The target is an SRPBCC family protein from Georgenia.

Target sequence: MRRALPVPAAAAFGLLTDLAGHHRWIPLTRTDAPPAPPRPGDLLTAVTAGVLPDRMVVTEVRAPAGDTAGVLRVRKEGPLLLGPVTIAVEPAGHDRCTVRWTEEVWLRGPLPRPLTRLLLAPTLEAMTAVALRWVARHLDERRAG

Starting minibinder, 88 residues: PSRREALEAHMRRMRARFDALFDALAASRPRISDENLRLFRGFVVALLAFTYIDLMERLGDGDDEDELEAEGERFAEEVLDDFDRRLN

Modelled complex:
Amino acid sequence: MRRALPVPAAAAFGLLTDLAGHHRWIPLTRTDAPPAPPRPGDLLTAVTAGVLPDRMVVTEVRAPAGDTAGVLRVRKEGPLLLGPVTIAVEPAGHDRCTVRWTEEVWLRGPLPRPLTRLLLAPTLEAMTAVALRWVARHLDERRAG
Amino acid sequence: PSRREALEAHMRRMRARFDALFDALAASRPRISDENLRLFRGFVVALLAFTYIDLMERLGDGDDEDELEAEGERFAEEVLDDFDRRLN
């Protein structure tokens, strides 16, 4: 999922990498994560619908600098969802940025991984679209208020 | 088509994807633990709620995030009745 945001890359990166606050943007989800800023090796768990834990480890953190994109990478480690997740924040001038949120996720189990990735991709794209739209709405409300 | 008709058509397409996945899970049932089926059921609720919310906001009807979340959960419950019939 890709979305332009009307804020500097550093501000968007700070908001999107506050992992303990991700429940604000993802419906039906609670998060248990260390306070920002995230560090490689940090462990986090999201619980969706009260019953679906989703364990992750932070694998890379790079703050945006100048024209260089900020990057957060995590790896889902189960119990059901596996695979890498990347949030990249690319500067687009001093007061704007573009966020790219990519999830290459599959299901643990007997089904072929490419099949489960294919079946999940549209729904995970919807999740990231909602999350970034809610972030954008939050940023618009702060600017208005 | 009306906004509701567009939502129904989209949800029918999404349901067809879940039907295929449910059939594959049912064919694999002896190799899937009860815990994994419960986790997958929860995942289906979440994914359908995300899809509903995304669709409603794309159609310009997304003013109250709490209401959208509750409506998405209700749509997911309808699919879960079918899930439970297929796998129980």
């Amino acid at each position: 999922m890709r979305r332009a945001l009307p804020v500097p890359a550093a501000a968007a990166f700070g908001l999107l990498t506050d992992l303990a606050g991700h429940h604000r943007w993802i419906p039906l989800t609670r998060t248990d994560a260390p306070p920002a800023p995230p560090r490689p090796g940090d462990l986090l768990t999201a619980v969706t619908a009260g019953v679906l834990p989703d364990r992750m480890v932070v694998t890379e953190v790079r703050a945006p600098a100048g024209d260089t994109a900020g990057v957060l990478r995590v790896r889902k480690e189960g119990p059901l969802l596996l695979g890498p997740v990347t949030i990249a924040v690319e500067p687009a001038g001093h007061d704007r940025c573009t966020v790219r949120w990519t999830e290459e996720v599959w299901l643990r189990g007997p089904l072929p991984r490419p099949l489960t990735r294919l079946l999940l991709a549209p729904t995970l794209e919807a999740m990231t679209a909602v999350a970034l739209r809610w972030v954008a709405r939050h940023l618009d409300e702060r600017r208005a208020g | 088509p009306s906004r509701r008709e567009a939502l129904e058509a989209h949800m029918r397409r999404m349901r067809a994807r879940f039907d295929a996945l449910f059939d594959a899970l049912a064919a694999s049932r002896p190799r899937i633990s009860d815990e994994n089926l419960r986790l997958f059921r929860g995942f289906v609720v979440a994914l359908l709620a995300f899809t509903y919310i995304d669709l409603m906001e794309r159609l310009g009807d997304g003013d109250d995030e709490d209401e959208l979340e509750a409506e998405g959960e209700r749509f997911a419950e309808e699919v879960l009745d079918d899930f439970d019939r297929r796998l129980n």

Nothing here rests on measurement; every structure and every effect on binding is predicted.

The first candidate carries Asp54Tyr, in helix 2 of the binder. Asp54 lies against the target's Ala126 and Val130 and forms a salt bridge with its Arg133. Per the model, binding moves downward relative to the parent sequence, meaning the best design so far, here the starting one. The mutant cannot be placed on the target with confidence. Tyrosine removes the charge that pairs with the arginine and adds a bulky ring, and either change could be responsible. Asp54 stays.

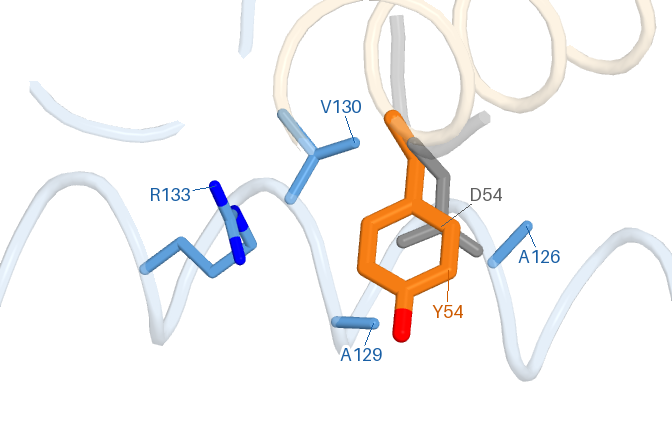
Asp54Tyr beside target Ala126, Ala129, Val130 and Arg133, with the old side chain in gray, the new one in orange and the target's residues in blue. Only one of the repeated predictions is pictured each time, with dashes for its possible hydrogen bonds; only those that persist from model to model count as bonds in the text.

Arg31Glu reverses a charge in the loop after the binder's first helix, where the arginine only grazes target Pro110. Against the parent sequence, this edit likely loses on binding. No reliable bound arrangement emerges. So light a contact hardly explains the loss, although a charge reversal can act at a distance or unsettle the loop itself.

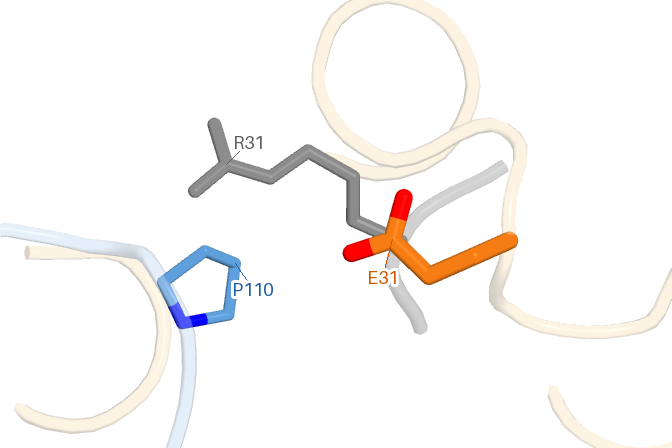
Arg31Glu near target Pro110, with the variant laid onto the earlier design's pose.

Leu39Val shortens a side chain in helix 2 that rests on the target's Leu52, Pro53, Pro79 and Leu80. For this binder, the edit is predicted to be about binding-neutral. Valine reaches only Leu80, and contacts also lapse between binder Ile32 and target Pro110 and between binder Phe40 and target Leu107. The full reach of leucine appears dispensable, but with no gain the parent sequence stands.

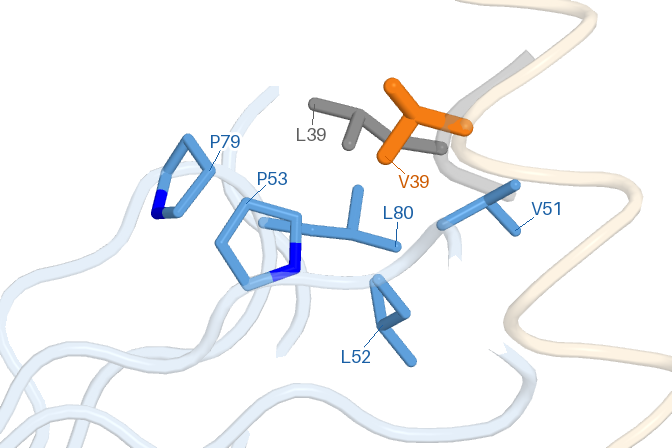
Leu39Val among target Val51, Leu52, Pro53, Pro79 and Leu80.

The next candidate, Gly60Asp, alters a binder loop residue that has no steady contact with the target. The mutant should bind less avidly than the parent sequence. Its position on the target is uncertain, and contacts offer no explanation. Glycine allows backbone angles that other residues adopt less readily, so the loop may need that freedom, or it may tolerate another negative charge poorly.

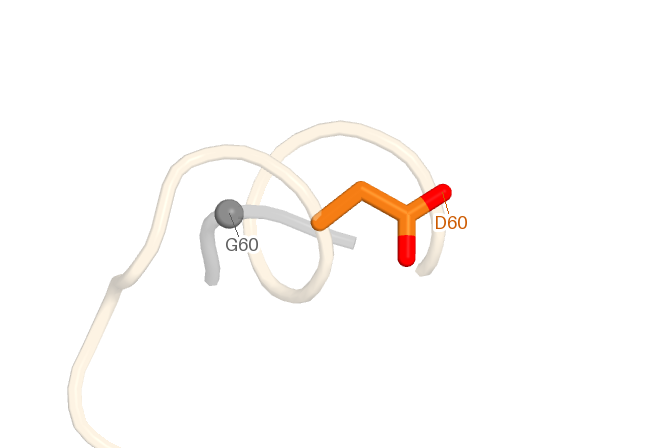
Gly60Asp, with no target residue close enough to be drawn.

Phe50Lys replaces an aromatic ring in helix 2 that sits against the target's Ile26, Pro27 and Met127. Modelled binding after this edit moves downward from that of the parent sequence. The model finds no convincing complex. All three partners are nonpolar, so the probable cost is the loss of the ring's packing together with a charge placed where nothing compensates for it.

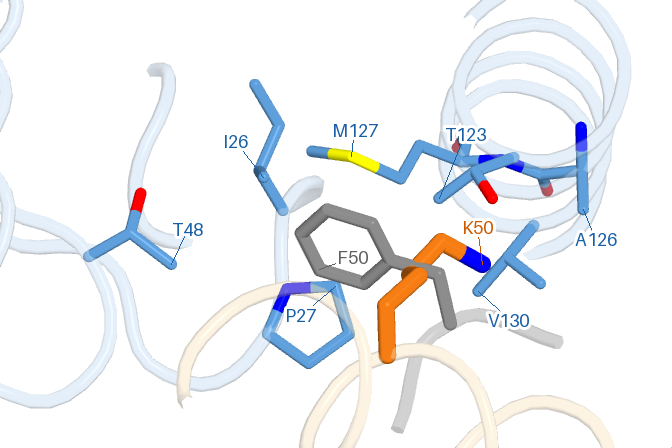
Phe50Lys and its target surroundings, including Ile26, Pro27, Thr48 and Met127.

Ala20Ile enlarges a residue in helix 1, where alanine makes no lasting contact with the target. Against the parent sequence, the edit likely wins on binding. Isoleucine reaches target Leu119; elsewhere, binder Met14 meets target Pro122, while binder Leu39 leaves target Pro53. The longer nonpolar side chain seems to cover a hydrophobic surface that a methyl group cannot reach. Ala20Ile is carried forward into the parent sequence.

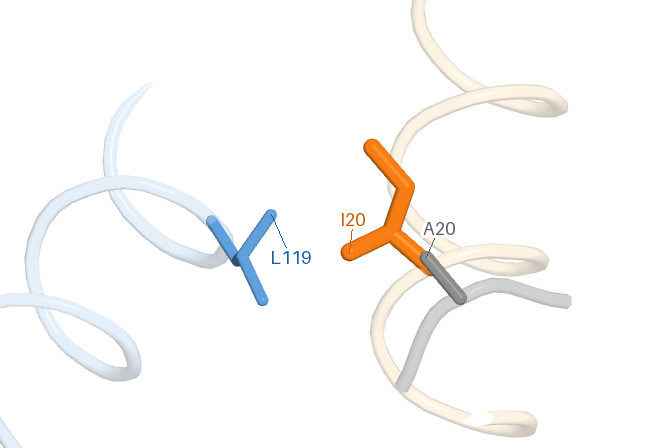
Ala20Ile next to target Leu119.

Further along helix 1, Ser28Ala removes the hydroxyl from a serine that brushes the target's Pro110 and Leu111. For this binder, the edit is expected to help binding. Alanine settles onto Pro110. In helix 2, binder Leu39, Phe40 and Phe43 gain contacts with target Pro53, Leu80 and Thr123 respectively, while binder Met14 and Arg17 give up some of theirs. A small nonpolar group plausibly suits the proline ring better, and alanine also favors a helix more than serine does. The parent sequence now carries Ala20Ile/Ser28Ala.

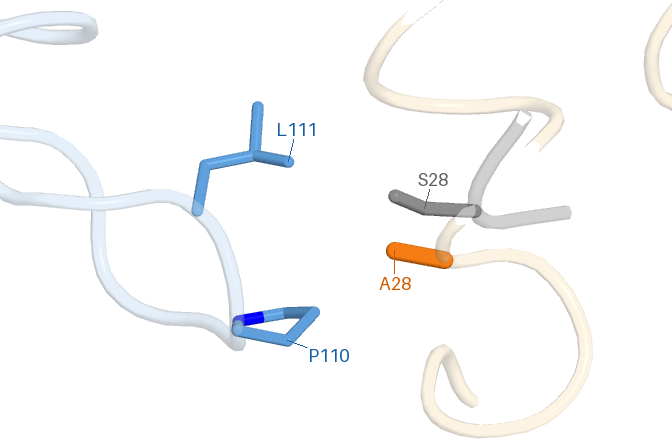
Ser28Ala beside target Pro110 and Leu111.

Leu39Trp puts a large double ring in place of the binder leucine, which now touches target Pro53, Pro79 and Leu80. The mutant should bind the target much as the parent sequence does. Tryptophan keeps the same partners, and the edit is not retained. Taken with the valine result, this suggests that position 39 accepts hydrophobic side chains of quite different sizes without rewarding extra bulk.

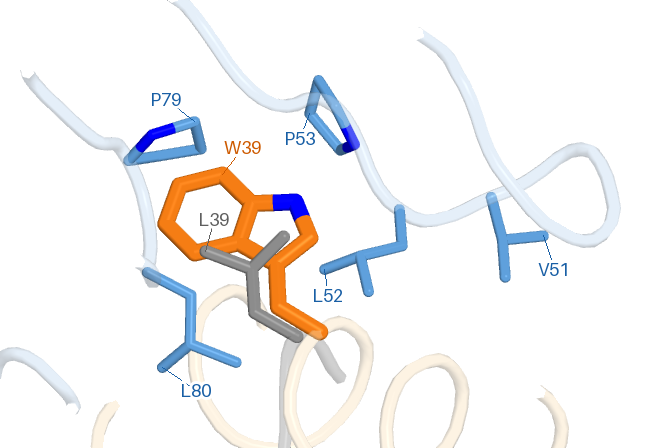
Leu39Trp among target Val51, Leu52, Pro53, Pro79 and Leu80.

Phe43Tyr adds a hydroxyl to a helix 2 ring that nestles among the target's Leu80, Leu107, Leu120 and Thr123. Per the model, binding moves sharply downward relative to the parent sequence. No trustworthy placement is found. The site is lined mostly with leucines, so the hydroxyl probably either does not fit or must shed its water without finding a good hydrogen-bond partner. An edit that looks conservative can be severe in a close hydrophobic site.

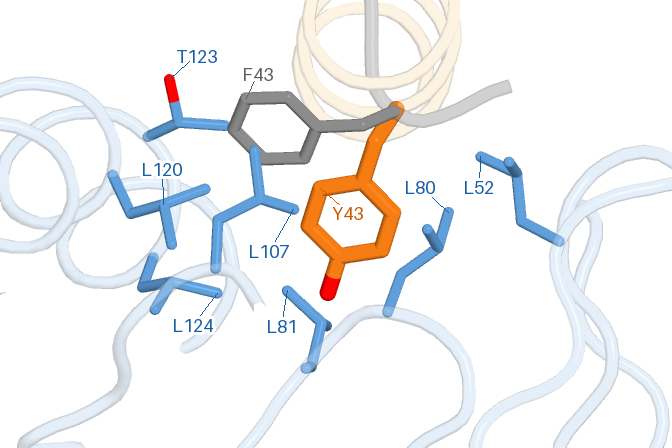
Phe43Tyr with nearby target residues, including Leu80, Leu107, Leu120 and Thr123.

Thr51Phe, also in helix 2, replaces a small residue that touches target Pro122. Against the parent sequence, it likely loses on binding by a wide margin. The phenylalanine makes no steady target contact. Binder Ile53 and Asp54 both come away from target Val130, although binder Ala46 gains target Thr48 and binder Phe43 changes some partners. The ring may be too large for the space, displacing the helix rather than adding to the interface.

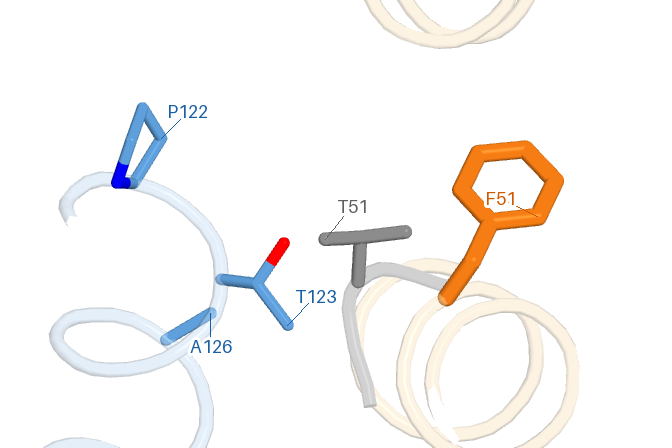
Thr51Phe near target Pro122, Thr123 and Ala126.

Glu57Phe falls near the end of helix 2. The glutamate forms a salt bridge with target Arg133, and it both leans on and hydrogen-bonds to target Trp134. For this binder, the edit is predicted to hinder binding. The ring lies against target Val130, Arg133 and Trp134, but the polar interactions are gone, and binder Asp54 loses Val130. The new packing apparently does not repay what the carboxylate provided.

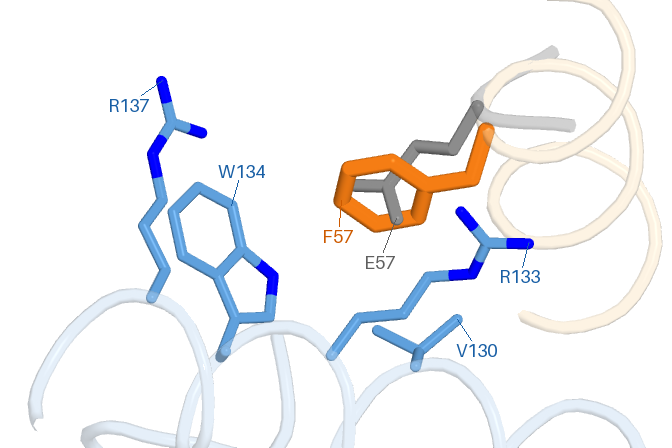
Glu57Phe beside target Val130, Arg133, Trp134 and Arg137.

Glu57Asp keeps the charge facing target Arg133 and Trp134 but shortens the side chain by one methylene. This mutant should bind less avidly than the parent sequence. Aspartate pairs with both Arg133 and Arg137 of the target and keeps the hydrogen bond to Trp134, but no longer rests against that residue. Binder Glu65 and Glu69 gain contacts, while binder Arg31 loses target Pro110 and binder Phe43 loses target Thr123. Together, the two edits at position 57 suggest that glutamate's charge and length both matter.

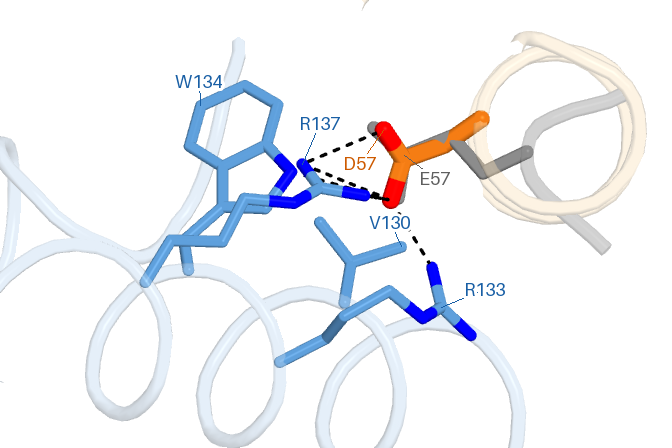
Glu57Asp beside target Val130, Arg133, Trp134 and Arg137.

Arg31Glu now appears on the Ala20Ile/Ser28Ala background, where the binder's arginine sits more fully against target Pro110. Computed binding moves far downward from that of the parent sequence. Again the complex cannot be modelled with confidence. The larger penalty may reflect the fuller contact there is to lose, though an effect of charge on the loop remains possible in both backgrounds.

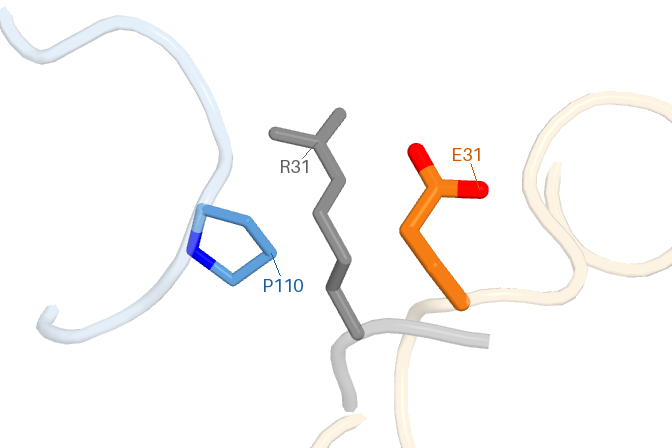
Arg31Glu next to target Pro110.

Glu67Asp shortens an acidic residue in the binder's helix 3 that has no regular partner on the target. Against the parent sequence, the edit likely loses on binding. Aspartate has no partner either. Binder Phe43 trades target Thr123 for Leu52 and Leu81, and binder Ala46 gains target Thr48, but these shifts do not clearly account for the result. Aspartate is a poorer helix former than glutamate, so the cost may lie within the binder's own fold.

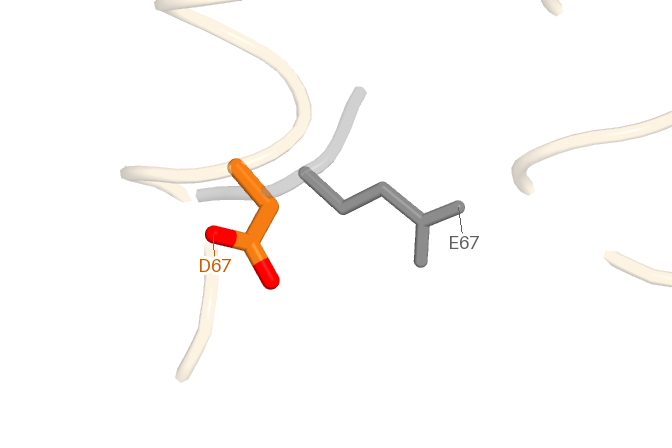
Glu67Asp, with no target residue near enough to be shown.

Ile32Val trims one carbon from a binder loop residue that touches target Pro110. For this binder, the edit is expected to hinder binding. Valine still meets the proline, but binder Ala28 no longer does, and binder Leu39 and Phe43 lose target Pro53 and Thr123 respectively. Meanwhile Met14, Arg17 and Phe18, earlier in helix 1, gain contacts. The pattern suggests that the smaller side chain lets the binder tilt into a less favorable seat.

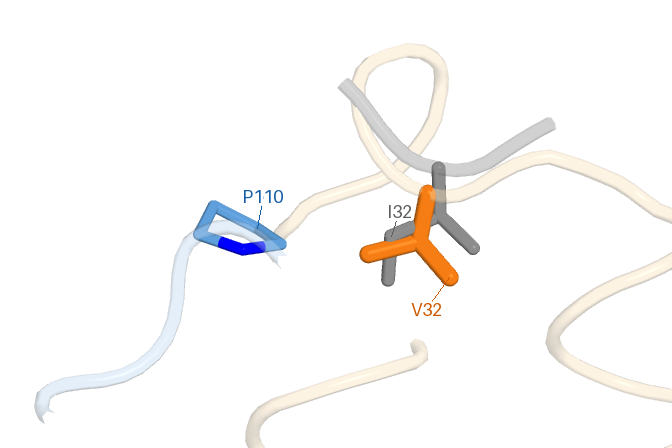
Ile32Val next to target Pro110.

Gly42Leu adds a side chain in helix 2, where glycine only skims the target's Val51 and Leu52. The mutant should bind much less avidly than the parent sequence. Leucine makes contact with Val51, while binder Leu39 loses target Pro53. Having no side chain here probably lets the helix approach the target's strand closely, and leucine may hold the two apart even as it makes a contact of its own.

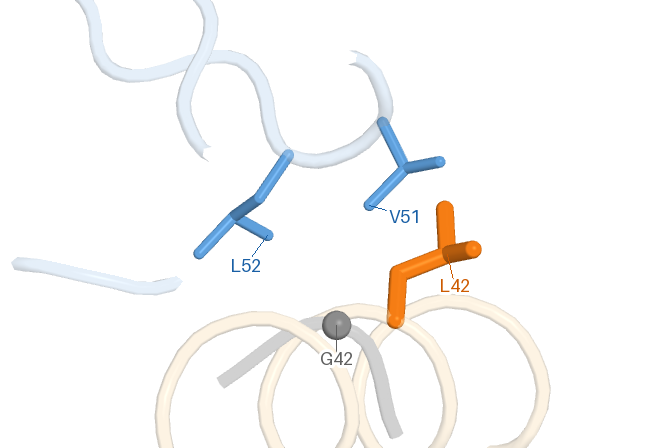
Gly42Leu beside target Val51 and Leu52.

One helical turn later, Ala46Val enlarges a binder residue in only faint contact with target Thr48, Leu52 and Thr123. Per the model, binding moves upward relative to the parent sequence. Valine fits against Thr48 and Leu52. In addition, binder Asn36 hydrogen-bonds to the backbone of target Arg108, and binder Phe40 reaches target Leu111. The two added methyl groups likely fill a gap that alanine leaves open. The parent sequence becomes Ala20Ile/Ser28Ala/Ala46Val.

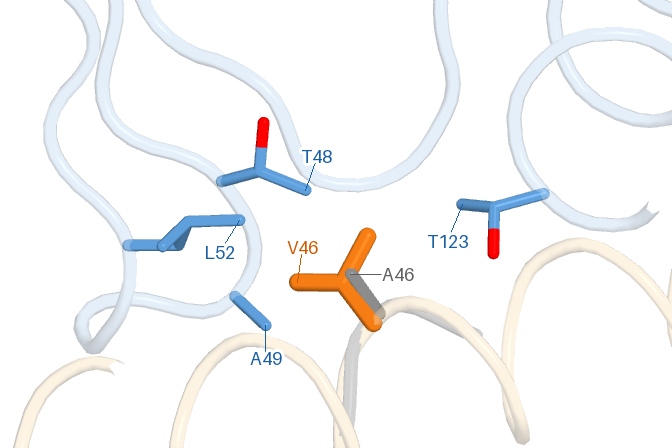
Ala46Val among target Thr48, Ala49, Leu52 and Thr123.

Leu47Ser exchanges the adjacent helix 2 leucine, which rests on target Thr123, for a small polar residue. Against the parent sequence, this edit likely wins on binding. Serine stays in contact with Thr123 and also hydrogen-bonds to it. Binder Ile20 picks up target Leu119 in this comparison, while binder Thr51 leaves target Pro122. Here a hydroxyl has a partner, which may explain why it fares differently from the one added at position 43; reduced bulk may also ease the fit. Leu47Ser joins the parent sequence.

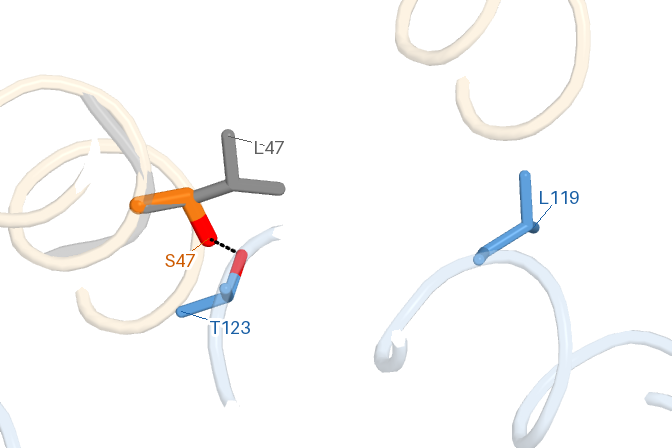
Leu47Ser beside target Leu119 and Thr123.

Ala28Lys places a long, charged side chain in helix 1, where alanine lies on target Pro110. For this binder, the edit is predicted to hinder binding. Lysine still touches the proline, but binder Arg31 no longer does, while binder Thr51 gains target Ala126. Lysine may crowd or repel the nearby arginine. Since alanine also outranks serine, the position seems to prefer a small nonpolar residue, and Ala28 stays.

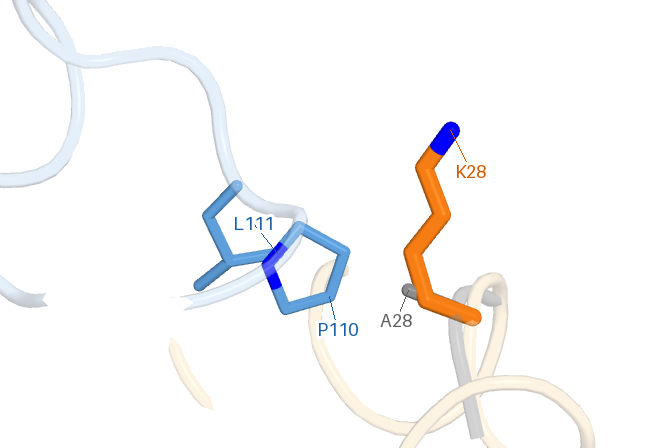
Ala28Lys beside target Pro110 and Leu111.

The best design overall is Ala20Ile/Ser28Ala/Ala46Val/Leu47Ser. Its predicted binding is far better than that of the starting design, and its interface is modelled with confidence.

Final sequence: PSRREALEAHMRRMRARFDILFDALAAARPRISDENLRLFRGFVVVSLAFTYIDLMERLGDGDDEDELEAEGERFAEEVLDDFDRRLN

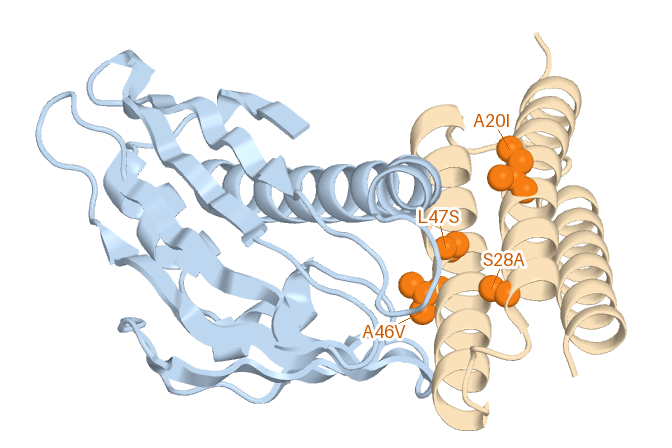
The whole final complex, with the target in pale blue, the binder in pale orange and the side chains that differ from the start as orange spheres.

For this target, the predictions favor a largely hydrophobic binding face centered on helix 2. Binder Phe43 sits among target Leu107, Leu120 and Thr123, and binder Phe50 covers target Ile26, Pro27, Thr48 and Met127. Around these rings, size is best matched to the space available: glycine at 42, valine at 46 against target Thr48 and Leu52, and a hydrophobic residue at 39, where size matters little. Helix 1 and the following loop extend the face, with binder Ile20 on target Leu119 and binder Ala28, Arg31 and Ile32 gathered around target Pro110.

Polar side chains are favored where the target offers a partner: binder Ser47 for target Thr123, binder Asp54 for target Arg133, and binder Glu57 for target Arg133 and Trp134. On the binder, the predictions argue against a hydroxyl on the ring at 43, lysine at 28 or 50, bulky residues at 42 or 51, aromatic rings in place of the acids at 54 and 57, glutamate at 31, and shorter side chains at 32 or 57. They also favor keeping Gly60 and Glu67 over aspartate, even though neither steadily touches the target.